The target is small ribosomal subunit protein uS8c, from Spermatophyta.

Target sequence: MRGMRILNNALSKIVNAERRGTATTQLHPVSNVMADFLGVMKKRGYIKDFEVVDMHRVGKITVQLAGRLKDCRSLTYRQSIKAKDIQEFKQRKLPTQQWGYIVVRTPEGIVDHEEAIKLNIGGQILGYFY

Starting nanobody, numbered sequentially along the chain: EVQLLESGGGLVQPGGSLRLSCAASGRTVDELTIGWFRQAPGKGREFVATIYGYTTTTYYGDSVKGRFTISRDNSKNTAYLQMNSLRAEDTAVYYCAADPRFSSDYDDPSVYKYWGQGTQVTVSS

Backbone model:
């Protein structure tokens, strides 16, 4: 899965840039899944912004970091999960129930666990951030 | 469950302007990639413009670049297509399309899940 490899590399670069205290970082090459994952992170305020350049071609993404992110990872095992089971999975993966998000690929798009539960839909776990 | 409703079409003289609106429901417009497509009689669907969800990144078809501007207003949950310097060739039914996922194929109608019913734009003297 080329897109998952690109996602894994992108998330590692973001975490490293956040730990260095860098204001921005540039991701290349890009994938649709990577852009979708970043959308969820922005929605929850874990990155400030991102912009996509030449998405039709190889493309690159510039991310503005917020200084809030402790970790973000893709999960290499493709696990399907039902909406009702997401809360238990979150409790095992995240350090606290009060913050952090599980990112899920669903038929309605790539969303976080709160939206997946609200929509009562399951999907494929892509990763998490906190 | 995303629904799109276009408005703002009509009859306009060459050189004139129109602003098309695409009101979204079921999902926040900021989270959607919004595309505009148009279809003239007897022709296929032509890409007009797109704006990616979560970003300010936009793309335009060659025939409209520099004349049309796509935007969105999150407070009204509405996307817009500002059409300036209109020409007879711009006469078509304009469709708003949306998808919650990013796609590098933003100019391909097949990557958009949700579609409005269309609004007629007629440019005639």
């Amino acid at each position: 899965m080329r897109g998952m490899r690109i996602l894994n590399n992108a998330l590692s670069k973001i975490v490293n840039a956040e730990r260095r205290g860098t204001a921005t970082t540039q991701l290349h090459p890009v994938s649709n899944v990577m852009a979708d994952f970043l959308g969820v992170m922005k929605k929850r305020g874990y990155i400030k912004d991102f912009e996509v350049v030449d998405m039709h071609r190889v493309g690159k993404i510039t991310v503005q970091l917020a200084g809030r992110l402790k970790d973000c990872r893709s999960l290499t095992y493709r696990q399907s999960i039902k909406a009702k089971d997401i809360q238990e999975f979150k409790q095992r993966k995240l350090p606290t129930q009060q913050w952090g998000y599980i990112v899920v690929r669903t038929p309605e798009g790539i969303v976080d666990h709160e939206e997946a539960i609200k929509l009562n839909i399951g999907g494929q776990i892509l990763g998490y951030f906190y | 469950e995303v629904q799109l409703l276009e408005s703002g079409g009509g009859l306009v003289q060459p050189g004139g302007s129109l602003r098309l609106s695409c009101a979204a429901s079921g999902r926040t417009v900021d989270e959607l990639t919004i595309g505009w497509f148009r279809q003239a009689p007897g022709k296929g669907r032509e890409f007009v413009a797109t704006i990616y969800g979560y970003t300010t990144t936009t793309y335009y078809g060659d025939s409209v670049k520099g004349r049309f501007t796509i935007s969105r207003d999150n407070s009204k949950n509405t996307a817009y297509l500002q059409m300036n310097s209109l020409r007879a060739e711009d006469t078509a039914v304009y469709y708003c399309a949306a998808d919650p996922r990013f796609s590098s194929d933003y100019d391909d109608p097949s990557v958009y899940k949700y579609w409005g019913q269309g609004t007629q734009v007629t440019v005639s003297s």

All structures here, and all verdicts on whether a mutation strengthens, weakens or preserves binding, are computed rather than measured.

Q: With the starting nanobody as the template, how would you rate Y54N/F102H as a change to its binding?

A: Very harmful, the prediction says. In the template, binder Tyr54 lies against target Gly39 and Phe50 and hydrogen-bonds through its backbone to Lys42. Binder Phe102 rests on target Ala35, Asp36 and Phe50, with a backbone hydrogen bond to Asp36. The new design cannot be placed reliably on the target. Smaller, more polar side chains probably cover this surface poorly, though either mutation could be responsible.

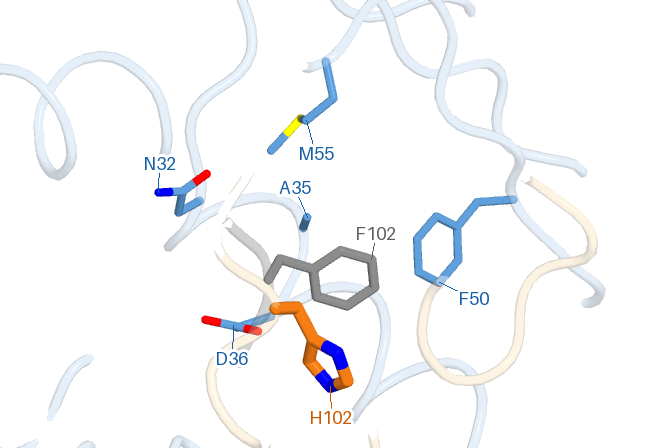
F102H laid onto the template's pose, with the old side chain in gray, the new one in orange and target residues, including Ala35, Asp36 and Phe50, in blue. These views use one predicted model apiece and draw its polar contacts as dashes; the discussion ignores those that don't recur across predictions.

Q: Would the nanobody bind better or worse after T56N/R101L?

A: Far worse, by prediction. Binder Thr56 in CDR2 hydrogen-bonds to target Glu51 through both backbone and side chain, while binder Arg101 in CDR3 leans on target Gly109. No dependable complex emerges after the change. Asparagine may not reproduce the hydroxyl's geometry, and leucine removes a positive charge near an acidic part of the target.

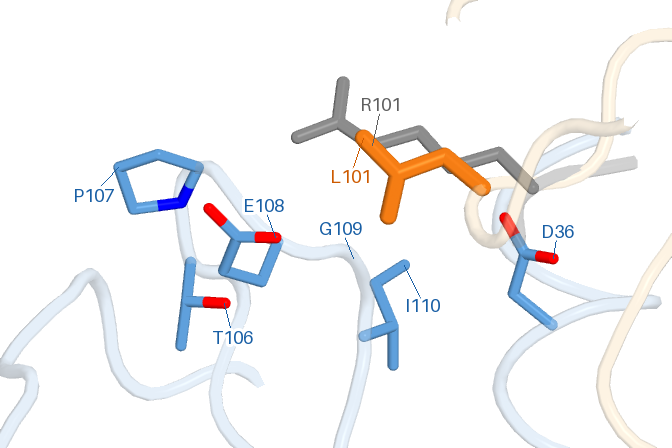
R101L laid onto the template's pose, near target Asp36, Glu108 and Gly109.

Q: In your opinion, does E31K/F102Y push affinity up or down?

A: Predicted affinity goes sharply down. Binder Glu31 in CDR1 forms a salt bridge with target Lys43, so a lysine here would turn attraction into repulsion. Tyrosine also adds a hydroxyl to the ring at binder position 102, where there may be no room for it. Both explanations are inferences, since this design's position on the target is uncertain.

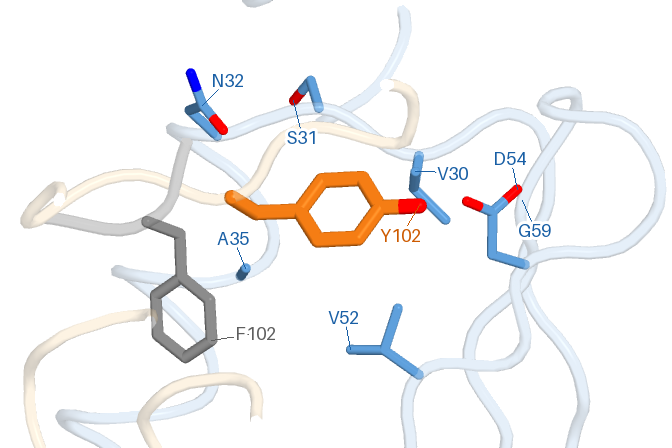
F102Y with target Asn32, Ala35, Val52 and Asp54.

Q: How does Y54W/Y106L rate as a modification?

A: Most likely very harmful to predicted binding. Tryptophan enlarges the binder ring that sits on target Gly39 and Phe50, and leucine removes the CDR3 ring that meets target His56. The modelling settles on no clear arrangement. Crowding at the first site or lost aromatic contact at the second could account for that.

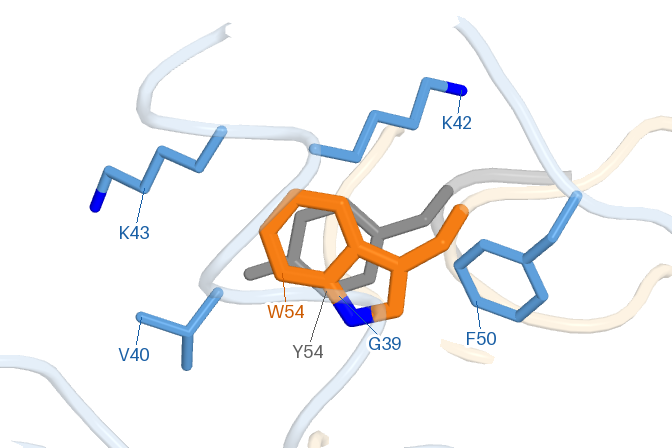
Y54W beside target Gly39, Lys42, Lys43 and Phe50.

Q: Would binding be better or worse with T55V/F102Q/S104L?

A: Much worse, as computed. In the template, binder Thr55 touches target Phe50, while binder Ser104 tucks against target Met55 and hydrogen-bonds through its backbone to Asn32. Both positions become more hydrophobic, and the ring of binder Phe102 gives way to a flexible amide. Losing that ring is a plausible cause, but there are no trustworthy new contacts to check.

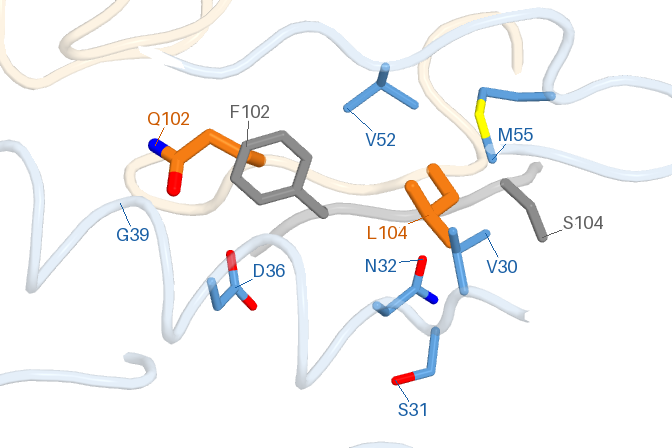
S104L and F102Q among target Asn32, Asp36, Val52 and Met55.

Q: Which way do you think R27L/Y54F/S104W moves affinity?

A: Down, in the prediction. Binder Arg27 hydrogen-bonds to the backbone of target Glu108, whereas leucine finds no lasting partner. Binder Phe54 keeps the tyrosine's contacts, suggesting that they do not need the hydroxyl. Binder Trp104 exchanges the serine's contacts for packing against target Val30, Val52, Asp54, Val58 and Gly59, plus a backbone hydrogen bond to Arg57.

Elsewhere, binder Tyr59 and Phe102 gain packing, but binder Tyr52 leaves target Met55, and binder Thr56 and Thr57 lose their backbone hydrogen bonds to target Glu51. The bulky tryptophan may win its contacts at the expense of CDR2.

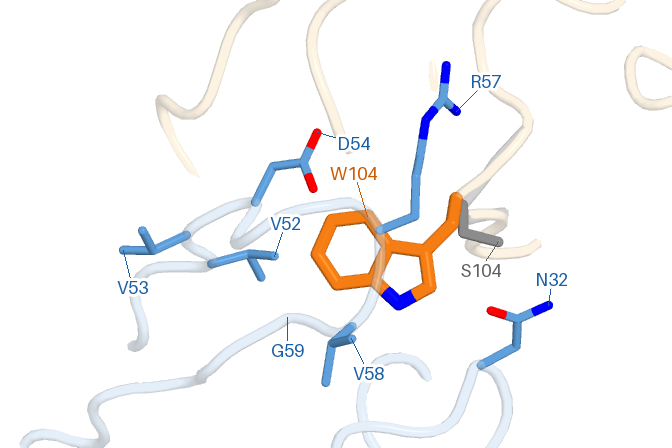
S104W with target Val52, Asp54, Arg57, Val58 and Gly59.

Q: What rating would you give Y54K/S104T/Y114R?

A: Very harmful, according to the modelling. Lysine replaces the binder ring on target Gly39 and Phe50, bringing positive charge near target Lys42 and Lys43. Threonine adds a branch beside target Met55, and arginine replaces a tyrosine that hydrogen-bonds to target Glu108. Arginine could in principle pair with that glutamate, but no credible complex appears to support the idea.

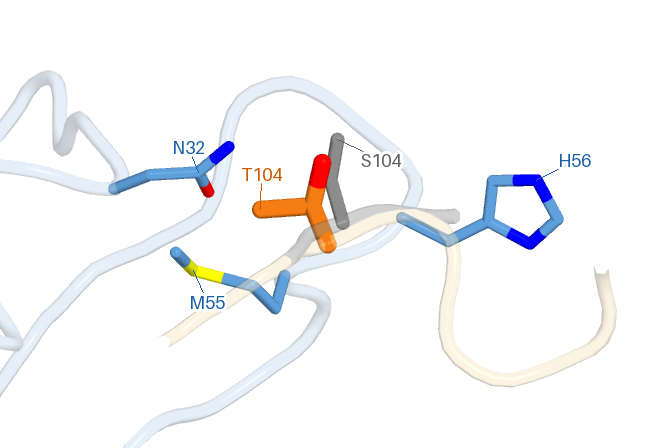
S104T laid onto the template's pose, beside target Asn32, Met55 and His56.

Q: Does the nanobody bind better or worse after Y52W/F102Y?

A: Far worse, the computation suggests. Binder Tyr52 lies against target Val52 and Met55, and binder Phe102 meets the target helix at Ala35 and Asp36. Both replacements are aromatic but larger, and the binding mode becomes unclear. Staying within a chemical class may not be enough where the shape has to fit.

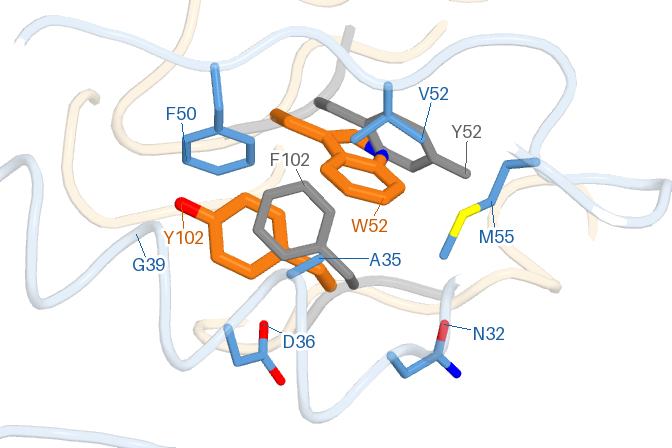
F102Y and Y52W with target Ala35, Asp36, Phe50, Val52 and Met55.

Q: What is your view of F102L/K113Y: affinity up or down?

A: Computed affinity drops a long way. Leucine keeps binder position 102 hydrophobic but lacks the flat face that rests on target Ala35, Asp36 and Phe50. Binder Lys113 only grazes target Pro107 and Glu108, although its charge may still help near the glutamate. With the new design's placement in doubt, the two losses cannot be separated.

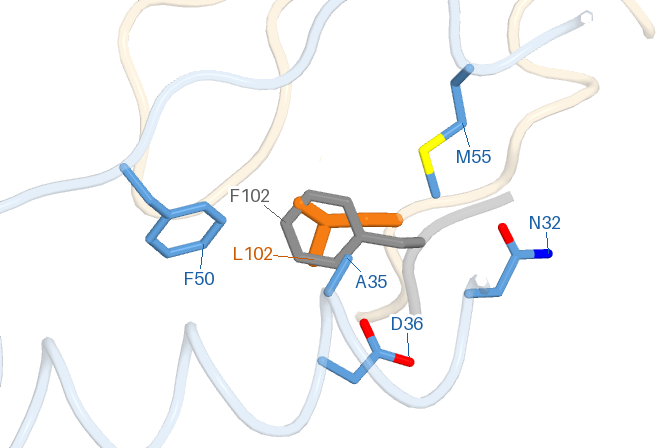
F102L next to target Ala35, Asp36 and Phe50.

Q: How would you judge F102Y/Y106E as a change to binding?

A: It is predicted to be very harmful. The extra hydroxyl returns at binder position 102, and glutamate replaces the binder ring that covers target His56. The partners find no well-defined fit. F102Y has now fared badly with different companions, which casts suspicion on the hydroxyl without isolating it.

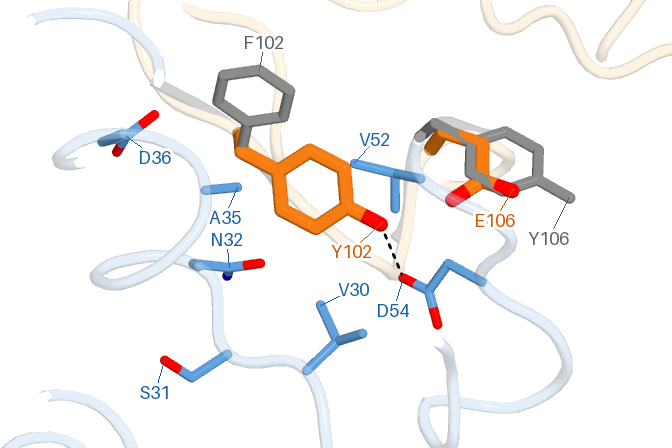
F102Y and Y106E with target Asn32, Ala35, Asp36 and Val52.

Q: Would you expect better or worse binding from T55V/S103T?

A: Better, by prediction, and this design becomes the template. Valine has nearly the shape of threonine, with a methyl in place of the hydroxyl, and binder Val55 keeps the contact with target Phe50. A fully nonpolar side chain plausibly suits that ring. Binder Ser103 brushes target Asn32 and Met55, while Thr103 brushes only Asn32.

Binder Tyr52 also loses its packing against target Val52 and Met55, and binder Thr56 its backbone hydrogen bond to target Glu51. The contacts alone therefore do not explain the gain.

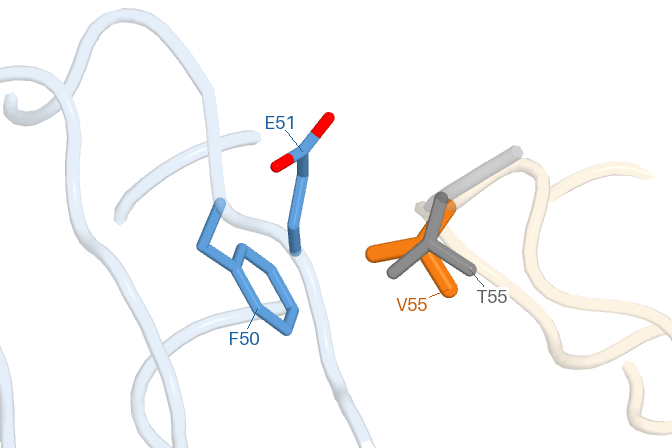
T55V beside target Phe50 and Glu51.

Q: Would you say Y54G/T103D/S104D sends the template's affinity up or down?

A: Steeply down, as modelled. Glycine strips away the binder side chain that covers target Gly39 and Phe50. The aspartates put adjacent negative charges in CDR3 near target Asn32 and Met55, on a surface that already carries Asp36 and Asp54. Lost packing and repulsion are both reasonable guesses, though no reliable structure confirms either.

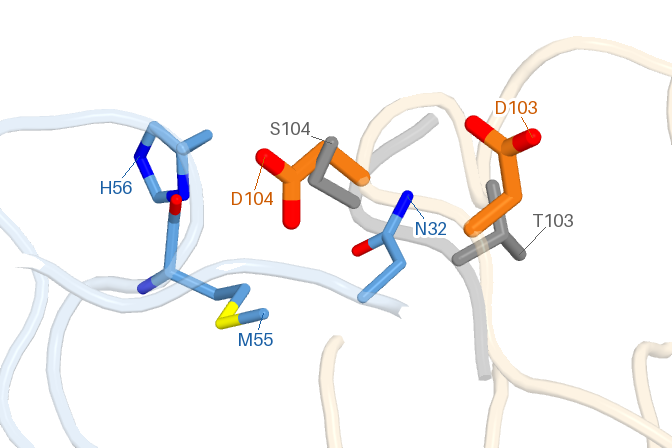
S104D and T103D laid onto the template's pose, near target Asn32, Met55 and His56.

Q: How do you rate E31D/Y54N/F102L?

A: Very harmful, the calculation indicates. Aspartate keeps the charge of binder Glu31 but has less reach toward target Lys43. The binder also gives up the rings of Tyr54 and Phe102, the latter lying on target Ala35, Asp36 and Val52 in this template. The resulting complex is poorly defined, perhaps because several contacting side chains shrink at once.

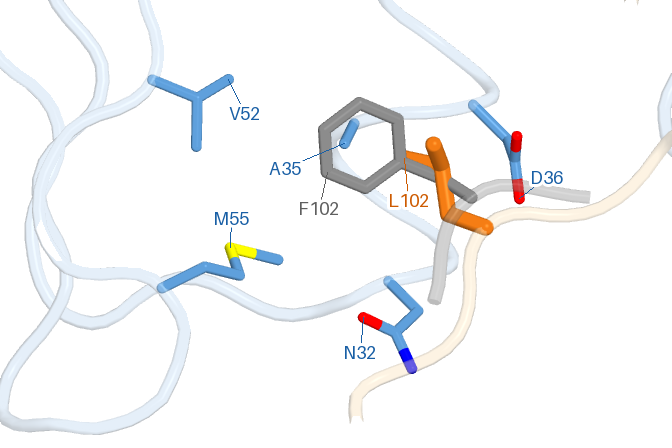
F102L laid onto the template's pose, with target Ala35, Asp36 and Val52.

Q: Is binding better or worse after E31M/R101W?

A: It is expected to be far worse. Methionine cannot replace the salt bridge from binder Glu31 to target Lys43. Binder Arg101 only skims target Asp36 and Gly109 in this template, so tryptophan sacrifices little direct contact, though it adds bulk and removes charge. The design has no convincing placement, and either mutation may be to blame.

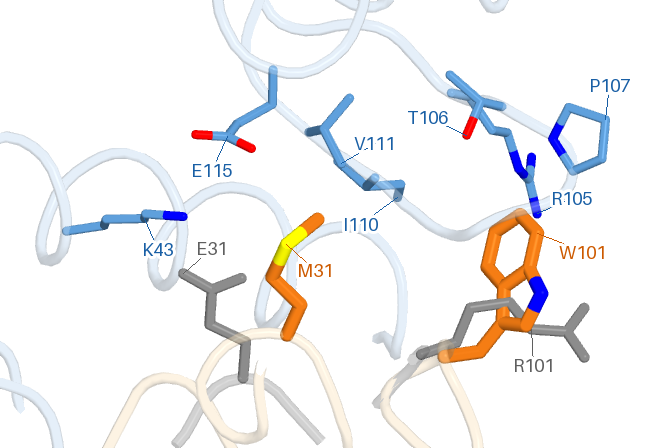
R101W and E31M with target Lys43, Arg105, Thr106 and Ile110.

Q: Do you think E31V/F102R/S104L pushes affinity up or down?

A: Far down, in the prediction. Valine removes the binder's salt bridge to target Lys43. Arginine puts a charge where binder Phe102 meets the nonpolar target residues Ala35 and Val52, and leucine adds bulk where binder Ser104 fits against target Met55. Any of these could explain why the complex loses its definition.

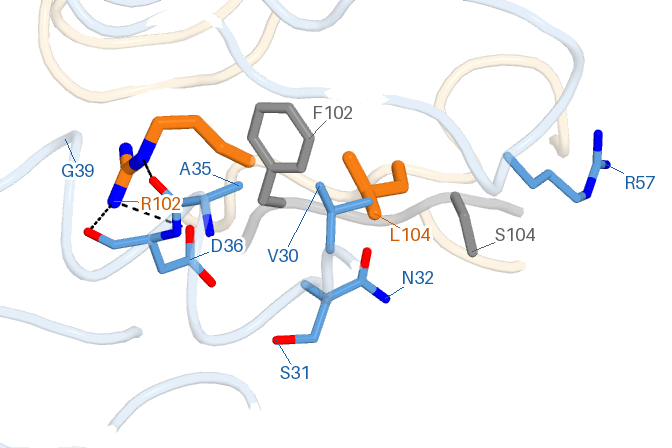
F102R and S104L with target Asn32, Ala35, Asp36 and Gly39.

Q: How would you rate T33D/R101Y as a modification?

A: Very harmful, as computed. Binder Thr33 has no persistent target contact, and binder Arg101 makes only light ones, yet the modelling can no longer seat the nanobody with any certainty. The old contacts do not explain this. One possibility is that adding an acid while removing a base leaves the binder too negative near target Asp36.

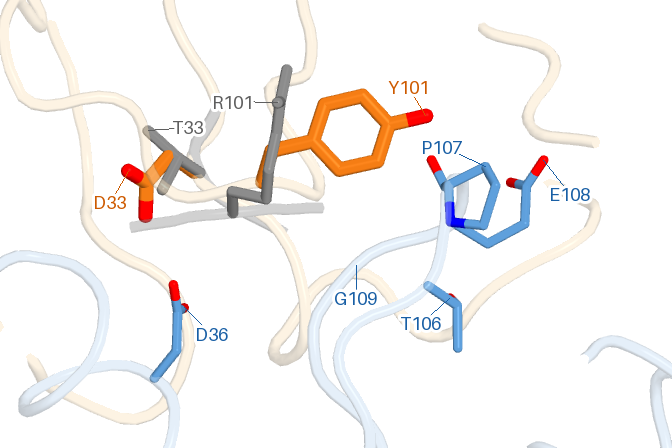
R101Y and T33D laid onto the template's pose, with target Asp36, Thr106, Glu108 and Gly109.

Q: Would the nanobody bind better or worse after G53K/R101Y?

A: Better, the prediction says, and both mutations enter the template. Binder Gly53 has no lasting contact, whereas Lys53 forms a salt bridge with target Asp36. Binder Tyr101 trades the arginine's glancing contacts for packing against target Gly109 and Ile110 and a hydrogen bond to the backbone of Thr106. Since R101Y fares badly alongside T33D, the tyrosine may depend on Lys53 restoring positive charge near Asp36.

Binder Arg27 also gains a salt bridge to target Glu108, and binder Tyr52 returns to target Met55. Binder Glu31 loses its packing against target Lys43 and approaches the like charge of target Glu115.

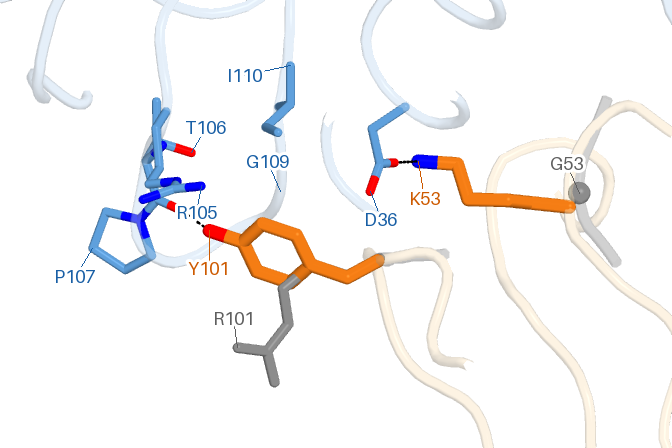
R101Y and G53K with target Asp36, Thr106, Gly109 and Ile110.

Q: In your opinion, does T28P/T33D/K113R move affinity up or down?

A: Predicted affinity goes up, and all three mutations are kept. Binder positions 28 and 33 make no sustained target contact before or after, though proline may stiffen CDR1. Binder Arg113 keeps the lysine's hydrogen bond to the backbone of target Pro107, but not its salt bridge to Glu108.

Binder Glu31 settles back against target Lys43 and away from Glu115, binder Phe102 shifts its packing from target Asp36 to Val52, and binder Arg27 loses its salt bridge. These mixed changes do not clearly explain the gain, but they come from a design carrying T33D, so that mutation is tolerable in this setting.

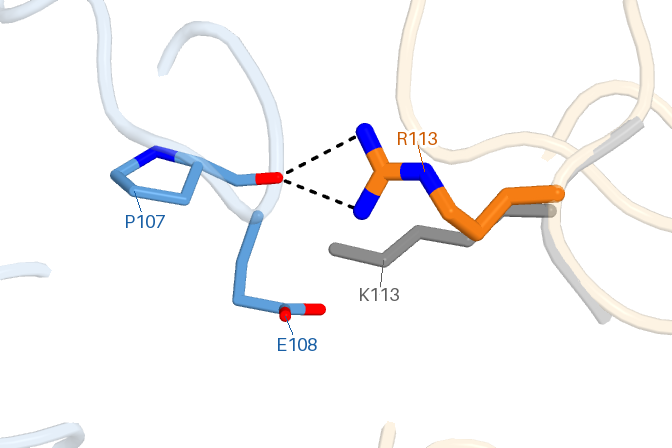
K113R beside target Pro107 and Glu108.

This design is the best overall, carrying T28P/T33D/G53K/T55V/R101Y/S103T/K113R. Its interface is confidently modelled, and it is predicted to bind far better than the starting nanobody.

Final sequence: EVQLLESGGGLVQPGGSLRLSCAASGRPVDELDIGWFRQAPGKGREFVATIYKYVTTTYYGDSVKGRFTISRDNSKNTAYLQMNSLRAEDTAVYYCAADPYFTSDYDDPSVYRYWGQGTQVTVSS

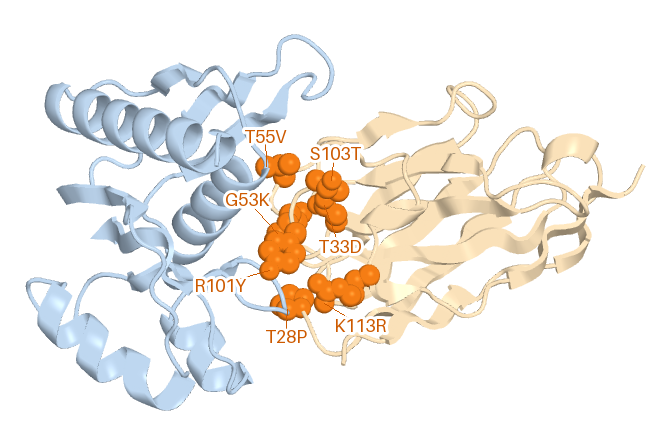
The whole final complex, with the target in pale blue, the binder in pale orange and the side chains that differ from the start as orange spheres.

Against this target, the predictions favor aromatic rings of a particular size: binder Tyr54 over target Gly39 and Phe50, and binder Phe102 against target Ala35, Val52 and Met55. Around them, they favor a small nonpolar Val55 on target Phe50, a compact Ser104 beside target Met55, Tyr106 on target His56, and Tyr101 along target Gly109 and Ile110.

They also favor matched charges, with binder Glu31 facing target Lys43 and binder Lys53 facing target Asp36. Hydrogen bonds complete the interface, from binder Arg27, Arg113 and Tyr114 to the target loop at Pro107 and Glu108, and from binder Thr57 and Tyr59 to the target backbone at Val52 and Asp54. Although no mutation is tested alone, every design that replaces binder Glu31, Tyr54, Phe102 or Ser104 is predicted to bind worse. The predictions argue against those replacements, and against removing positive charge near target Asp36 without supplying it from another position.